The target is a DUF1858 domain-containing protein from a Clostridiales bacterium. The binder, a nanobody, meets it at a largely helical site where nonpolar side chains lie among glutamates and lysines.

Target sequence: MAYKINRDTLISEILEKAPETAPLFREIGMHCLGCAMAKGETVAMACRAHSVDVNSFVEKANAAIEEFAS

Starting nanobody: EVQLAESGGGLVEPGGSLRLSCAASGRIILVLRMGWGRQAPGKQRELVATINIRGRTDYVDSVKGRFTISRDNAKNTVYLQMNSLKPEDTAVYYCNARAITPDEVTADSWGQGTQVTVSS

Predicted complex (target, then binder):
């Protein structure tokens, strides 16, 4: 069973369990991943802060996670 | 969109070697998988070798031990080293990629192809 994320998942959890997703966060404009982790940001909070559709981001993140696990 | 540019095809004698290259370009966030397919005259295209984001490789049985796929993630480029070539390897070889773009997670994208001909 592959790890999956959703809009409420903490960025710190994602980067710990699925570091392959880091380029997706950087692409939306999140250049200090450590800052986001320290603040306890969720996927939804980051997407809102960067004007990104959360559902689209979640789809992309889960695709990367799935491919990395395969 | 993802654009794929193949190179390295040509004419070679049986037992010879060729190295194919393919660069992926466009608005790419992450390349999830790259690979090579081939289509011989009168046959359907078959996937020959793939390499995923983690570097895991898969090959069709007919090329195992003779072909080696590798990728350069910094350049979004995949290579196919083809050794011990046989006439049966004659085909158009197509680069293949699955990627994440700003707009979508793509289905497999295919290049225009490069001809490999193995003849005595």
């Amino acid at each position: 069973m592959a790890y999956k994320i959703n809009r409420d998942t903490l960025i710190s959890e994602i980067l710990e369990k699925a570091p392959e997703t880091a380029p997706l966060f950087r692409e939306i404009g999140m250049h200090c991943l450590g800052c986001a982790m320290a603040k306890g940001e969720t996927v939804a909070m980051a997407c809102r802060a960067h004007s990104v559709d959360v559902n689209s981001f979640v789809e992309k993140a889960n695709a990367a996670i799935e491919e990395f696990a395969s | 969109e993802v654009q794929l540019a193949e190179s390295g095809g040509g004419l070679v004698e049986p037992g010879g070697s060729l190295r194919l290259s393919c660069a992926a370009s466009g608005r790419i966030i992450l390349v999830l998988r790259m690979g090579w397919g081939r289509q011989a005259p009168g046959k359907q295209r078959e996937l020959v070798a793939t390499i995923n984001i983690r570097g895991r490789t898969d090959y069709v049985d007919s090329v195992k031990g003779r072909f080696t796929i590798s990728r350069d993630n910094a350049k979004n480029t995949v290579y196919l080293q083809m050794n011990s070539l046989k006439p049966e390897d004659t085909a158009v070889y197509y680069c293949n990629a699955r990627a994440i773009t700003p707009d979508e997670v793509t289905a497999d994208s295919w290049g225009q192809g490069t001809q490999v001909t193995v003849s005595s």

Residues are numbered sequentially along each chain, without an antibody numbering scheme. All structures and binding outcomes here are computed rather than measured.

Initially, the binder's CDR1 reaches target P23, L24 and E27, its CDR2 lies near target F68, and its CDR3 rests on target E59 and K60. All three loops contact target E67. Mutations always refer to the binder, and each candidate is built on and compared with the baseline, the best design so far.

## Candidate 1: N52T+R54L

Introduced into this binder, N52T+R54L is a large setback for predicted binding. In the baseline, N52 hydrogen-bonds to the backbone of target E67, while R54 rests against target F68 and bonds to the S70 backbone. The variant cannot be placed reliably on the target. Threonine's shorter reach and leucine's nonpolar side chain could each cost a hydrogen bond.

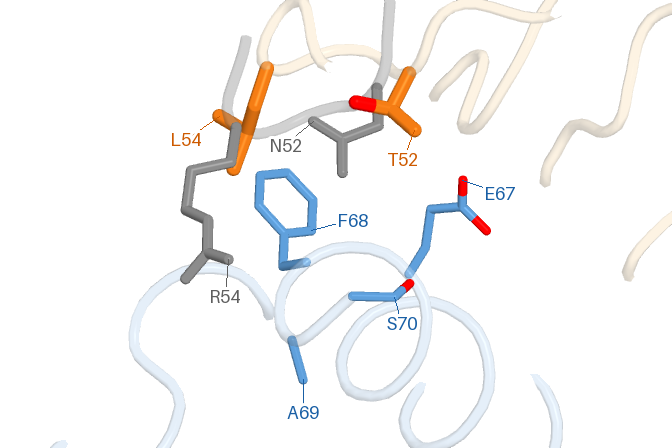
R54L and N52T are shown near target E67, F68, A69 and S70, with old side chains gray, new ones orange and target residues blue. The close-ups each come from a single predicted structure, whose polar contacts are dashed; the text counts only contacts that most of the models share.

## Candidate 2: I53Y+V105D

With I53Y+V105D, binding would probably be severely compromised. I53 lies against target E67 and F68, and V105 against target E59, K60 and A63. No dependable binding mode emerges. Tyrosine may be too bulky, and aspartate would bring negative charge close to target E59.

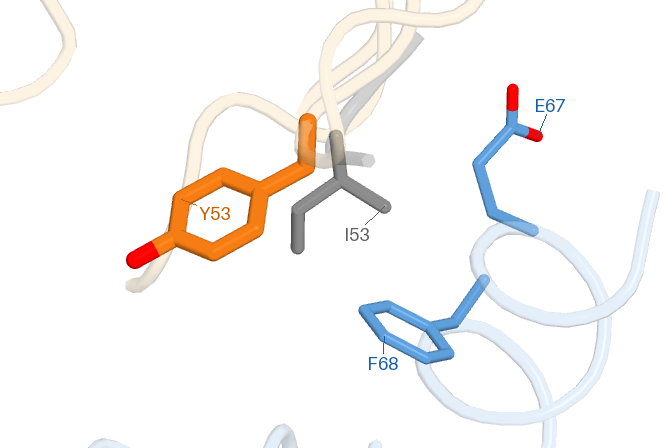
I53Y is shown beside target E67 and F68, with the variant laid onto the earlier pose.

## Candidate 3: L32F+R54K+T101V

In terms of predicted binding, L32F+R54K+T101V is a long step backward from the baseline. L32 covers target A63, A64 and E67, whereas T101 only grazes target K60. The variant's placement is uncertain. Phenylalanine may crowd the helix, and lysine keeps the charge of R54 without its branched hydrogen-bonding group.

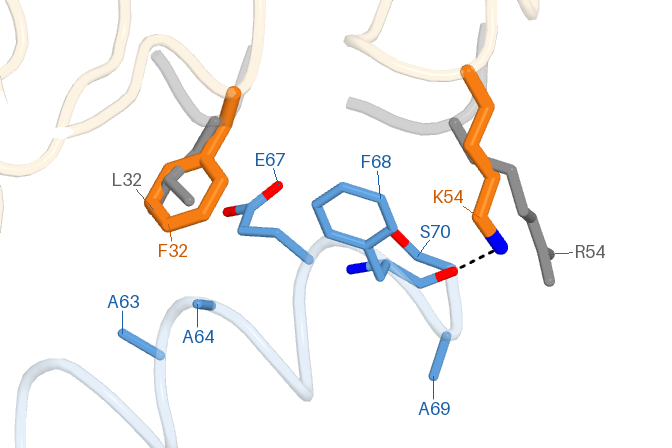
L32F and R54K are shown with target A63, A64 and E67 through S70.

## Candidate 4: I29F+L30Q+R56N

Relative to the baseline, I29F+L30Q+R56N is predicted to make a far poorer binder. I29 sits against target P23, L24 and E27, while L30 and R56 make only glancing contact. The model finds no convincing complex. A rigid ring may fit poorly in place of I29, although the other mutations could also be responsible.

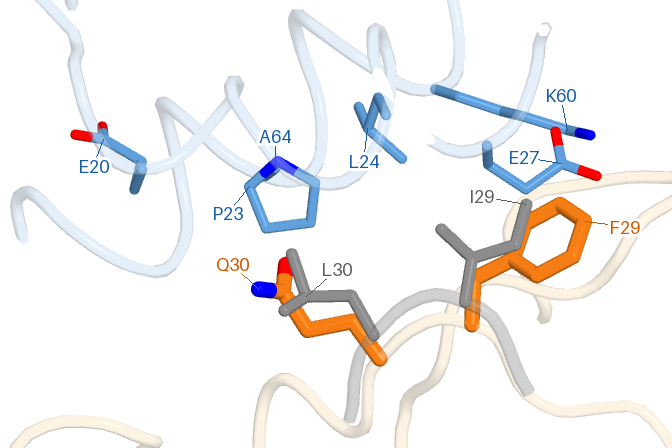
I29F and L30Q are shown near target E20, P23, L24 and E27.

## Candidate 5: R54V+P102I

The R54V+P102I variant is dropped, as it is expected to bind much worse. Its position on the target is unresolved. Valine lacks the length with which R54 reaches target F68 and S70, and removing proline may loosen CDR3 where the P102 backbone bonds to target K60.

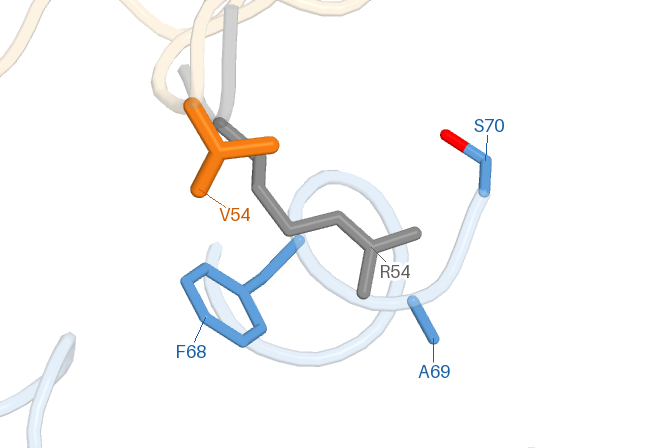
R54V is shown beside target F68, A69 and S70.

## Candidate 6: R54M+E104M

R54M+E104M is a major setback for modelled binding. Methionine keeps much of the length of R54 but loses its polar tip, and E104 has only slight contact with target K60. Again no trustworthy complex forms, which hints that length alone is insufficient at position 54.

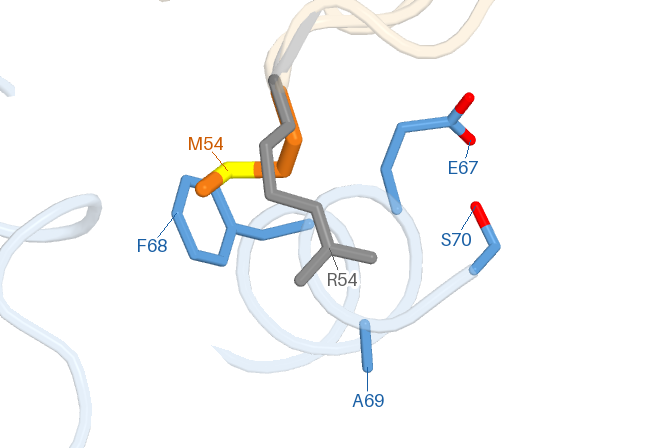
R54M is shown near target E67 through S70, with the variant laid onto the earlier pose.

## Candidate 7: R33H+D58N

If R33H+D58N were made, binding would probably be improved. The salt bridge from R33 to target E67 becomes a hydrogen bond, and N58 brushes target S70, where D58 had no steady contact. CDR2 also resettles: N52 and I53 lose nonpolar contact with target E67, N52 bonds to the target F68 backbone, I53 meets target E20, and R54 bonds to the target K17 backbone.

Removing a negative charge may suit this glutamate-rich site, but the two effects cannot be separated. Both mutations enter the baseline.

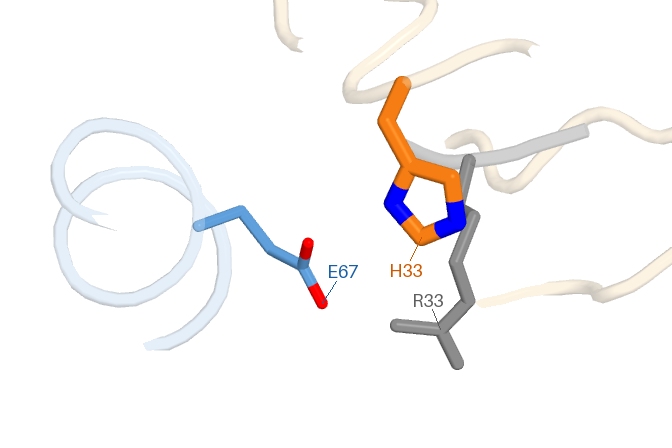
R33H is shown beside target E67.

## Candidate 8: N52L+V105I

For predicted binding, N52L+V105I falls far below the baseline. I105 adds contact with target A63, but L52 merely leans on target S70, giving up the hydrogen bond to the F68 backbone. I53 and R54 lose target E20, and R54 also releases target K17. Weakened anchoring of CDR2 plausibly outweighs the extra nonpolar contact.

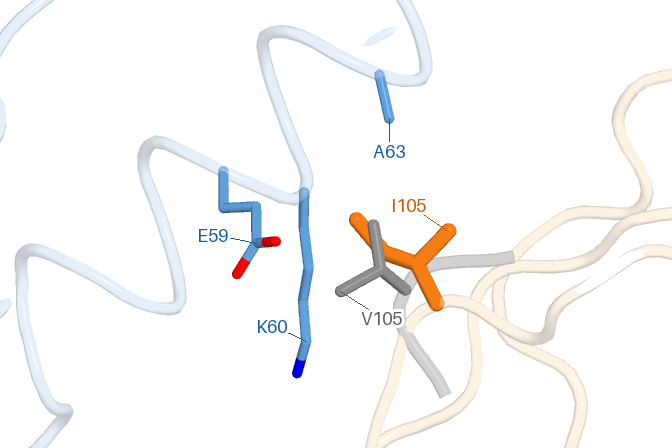
V105I is shown with target E59, K60 and A63.

## Candidate 9: T101L

Relative to the baseline, T101L makes a better predicted binder and is carried forward. Threonine and leucine form the same hydrogen bond from their backbone to target K60, so the contacts do not explain the gain. An effect on the shape of CDR3 is one possibility.

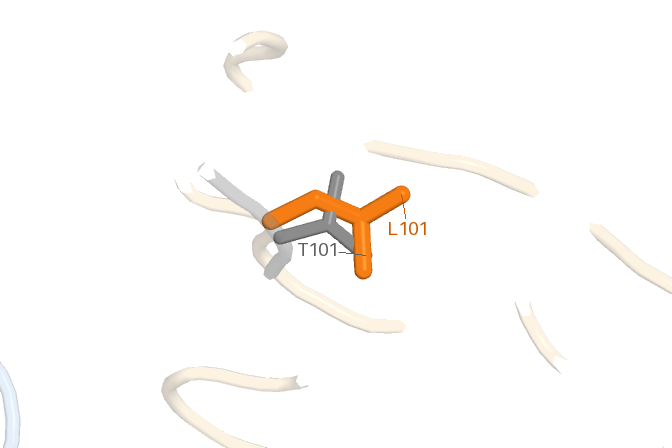
T101L is shown with no target residue close enough to be drawn.

## Candidate 10: L30M+I100F

The L30M+I100F variant is set aside, with much worse predicted binding. In the baseline, L30 touches target P23, and I100 nestles among target L24, K60 and A64. The variant has no well-defined placement, perhaps because phenylalanine overfills the space that isoleucine occupies.

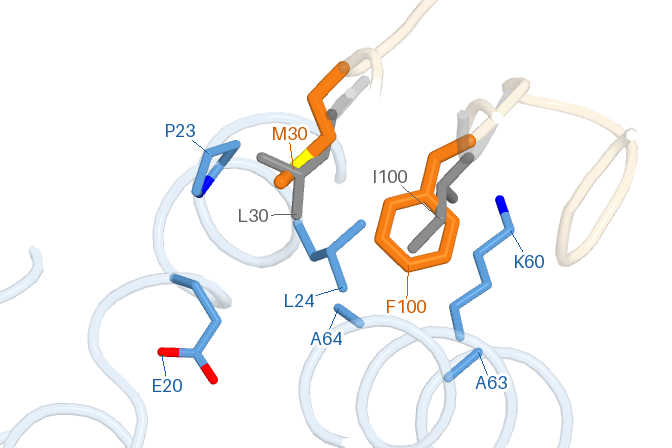
I100F and L30M are shown near target P23, L24, K60 and A64.

## Candidate 11: L32V+H33R+E104S

Introduced together, L32V+H33R+E104S improves predicted binding. The smaller V32 retains contact with target A64 and E67. The restored R33 only skims target E67, giving up histidine's hydrogen bond, while R98 settles against that glutamate. L30 moves from target P23 to F68, and V105 loses target K60.

S104 remains marginal to target K60 but removes another negative charge. Charge or a closer fit could underlie the gain, and all three mutations join the baseline.

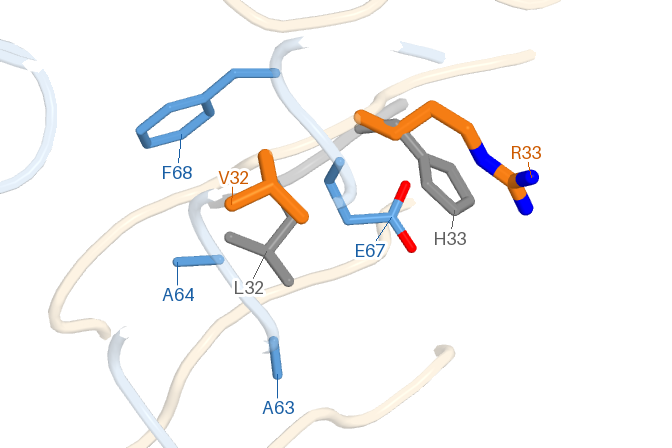
L32V and H33R are shown with target A63, A64, E67 and F68.

## Candidate 12: I29S+V32L+R56K

I29S+V32L+R56K would probably compromise binding badly. No credible complex is obtained. Serine offers little of the nonpolar surface that I29 presents to target P23 and L24, and lysine may not reproduce the bonds R56 now makes to the backbone of target A69 and S70. Leucine at position 32 is compatible with earlier baselines, making it a less obvious cause.

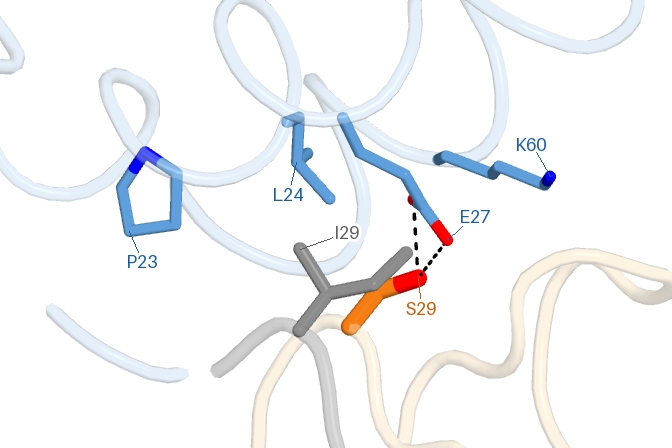
I29S is shown near target P23, L24, E27 and K60.

## Candidate 13: N52V+S104E

In predicted binding, N52V+S104E is a large step backward. The valine side chain cannot replace the hydrogen bonds from N52 to the backbone of target E67 and F68, and the variant's placement is unreliable. Because earlier baselines accommodate E104, loss of the asparagine seems the likelier cause.

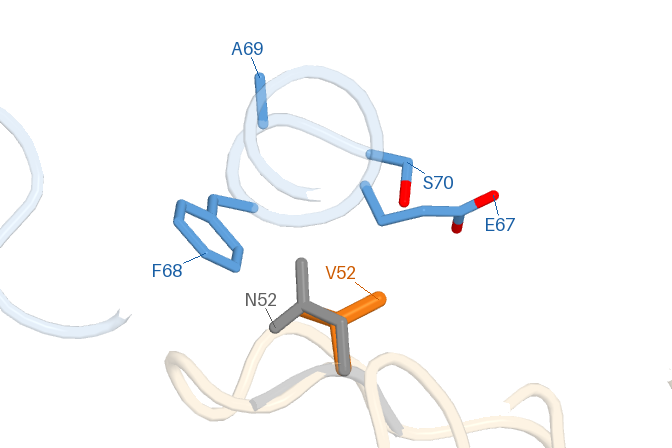
N52V is shown near target E67 through S70, with the variant laid onto the earlier pose.

## Candidate 14: R54F+V105N

R54F+V105N is expected to make a much poorer binder than the baseline. R54 bonds to the target K17 backbone, forms a salt bridge with target E20 and lies against target F68. The variant binds in a different pose, with F54 among target L24, I28, V52, F57 and K60, while N105 loses the contact of V105 with target E59. The new hydrophobic contacts apparently do not compensate for the lost arrangement.

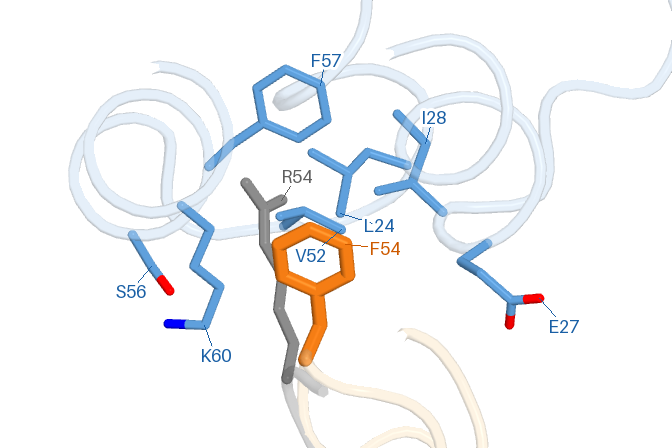
R54F is shown among target L24, I28, V52, F57 and K60, with the old binder laid onto the new pose.

## Candidate 15: V32L+I53Y+I100L

The V32L+I53Y+I100L variant is rejected, its predicted binding being far worse. L32 keeps the contacts of valine, and R33 regains its salt bridge with target E67. However, Y53 makes no lasting contact where I53 met target E20 and F68, L100 loses target A64, and R54 releases target K17. The shape of isoleucine may matter at either position.

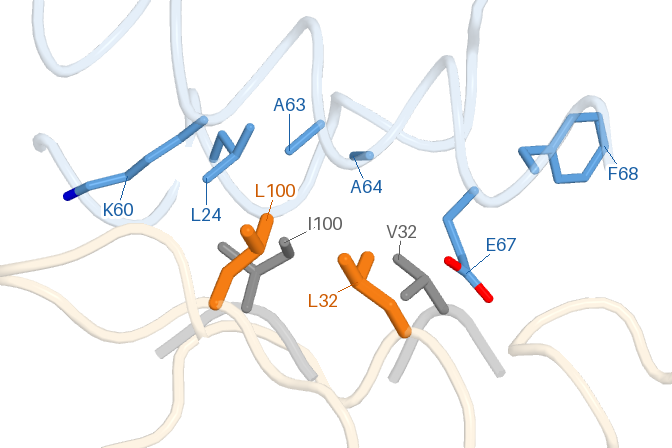
V32L and I100L are shown with target L24, K60, A64 and E67.

## Candidate 16: R33H

On its own, R33H is a setback for predicted binding, and the baseline stands. H33 engages more closely than arginine, bonding to target E67 and its backbone and touching target S70. Meanwhile, N52 loses its bond to that backbone, R98 loses nonpolar contact with target E67, and V32 shifts from target A64 to F68. Histidine may compete with its neighbours in this background, so the gain in candidate 7 need not reflect a preference for it.

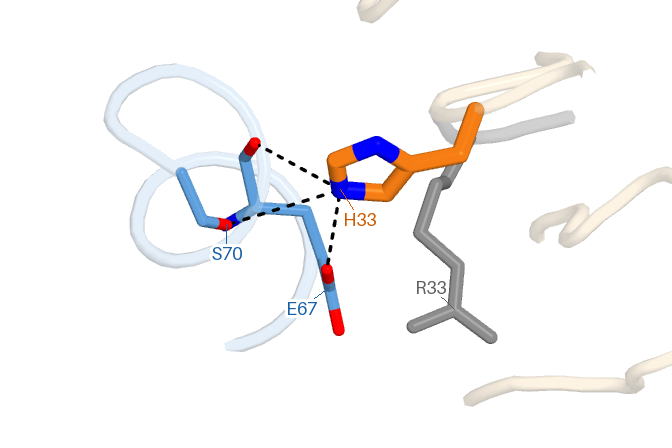
R33H is shown with target E67 and S70.

## What the target favors

The best design is candidate 11, which differs from the start by L32V+D58N+T101L+E104S. It has a confidently modelled interface and far better predicted binding than the starting nanobody.

Final sequence: EVQLAESGGGLVEPGGSLRLSCAASGRIILVVRMGWGRQAPGKQRELVATINIRGRTNYVDSVKGRFTISRDNAKNTVYLQMNSLKPEDTAVYYCNARAILPDSVTADSWGQGTQVTVSS

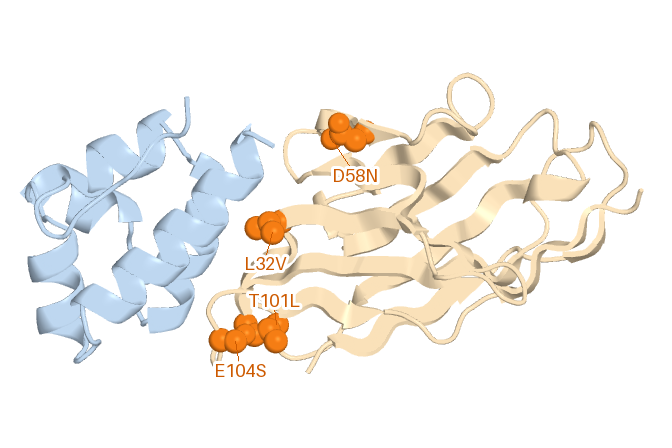
The final complex is shown with the target pale blue, the binder pale orange and side chains that differ from the start as orange spheres.

The predictions favor polar anchors in the binder: N52 and R56 for the backbone of target E67 through S70, R54 for target K17 and E20, and R98 for target E67. They also favor aliphatic side chains on the nonpolar surface, with I29 against target P23 and L24, L30 and I53 against target F68, V32 and I100 against target A64, and V105 beside target E59. The backbone of binder L101 and P102 holds target K60.

Only leucine at position 101 and arginine over histidine at position 33 are supported by isolated mutations. Other preferences, including neutral residues at 58 and 104, are inferred from combinations. Within that limit, the predictions argue against replacing N52 or R54, putting aromatic rings at 29, 32, 53 or 100, and making position 105 polar. An added contact appears to be of little use when it displaces those around it.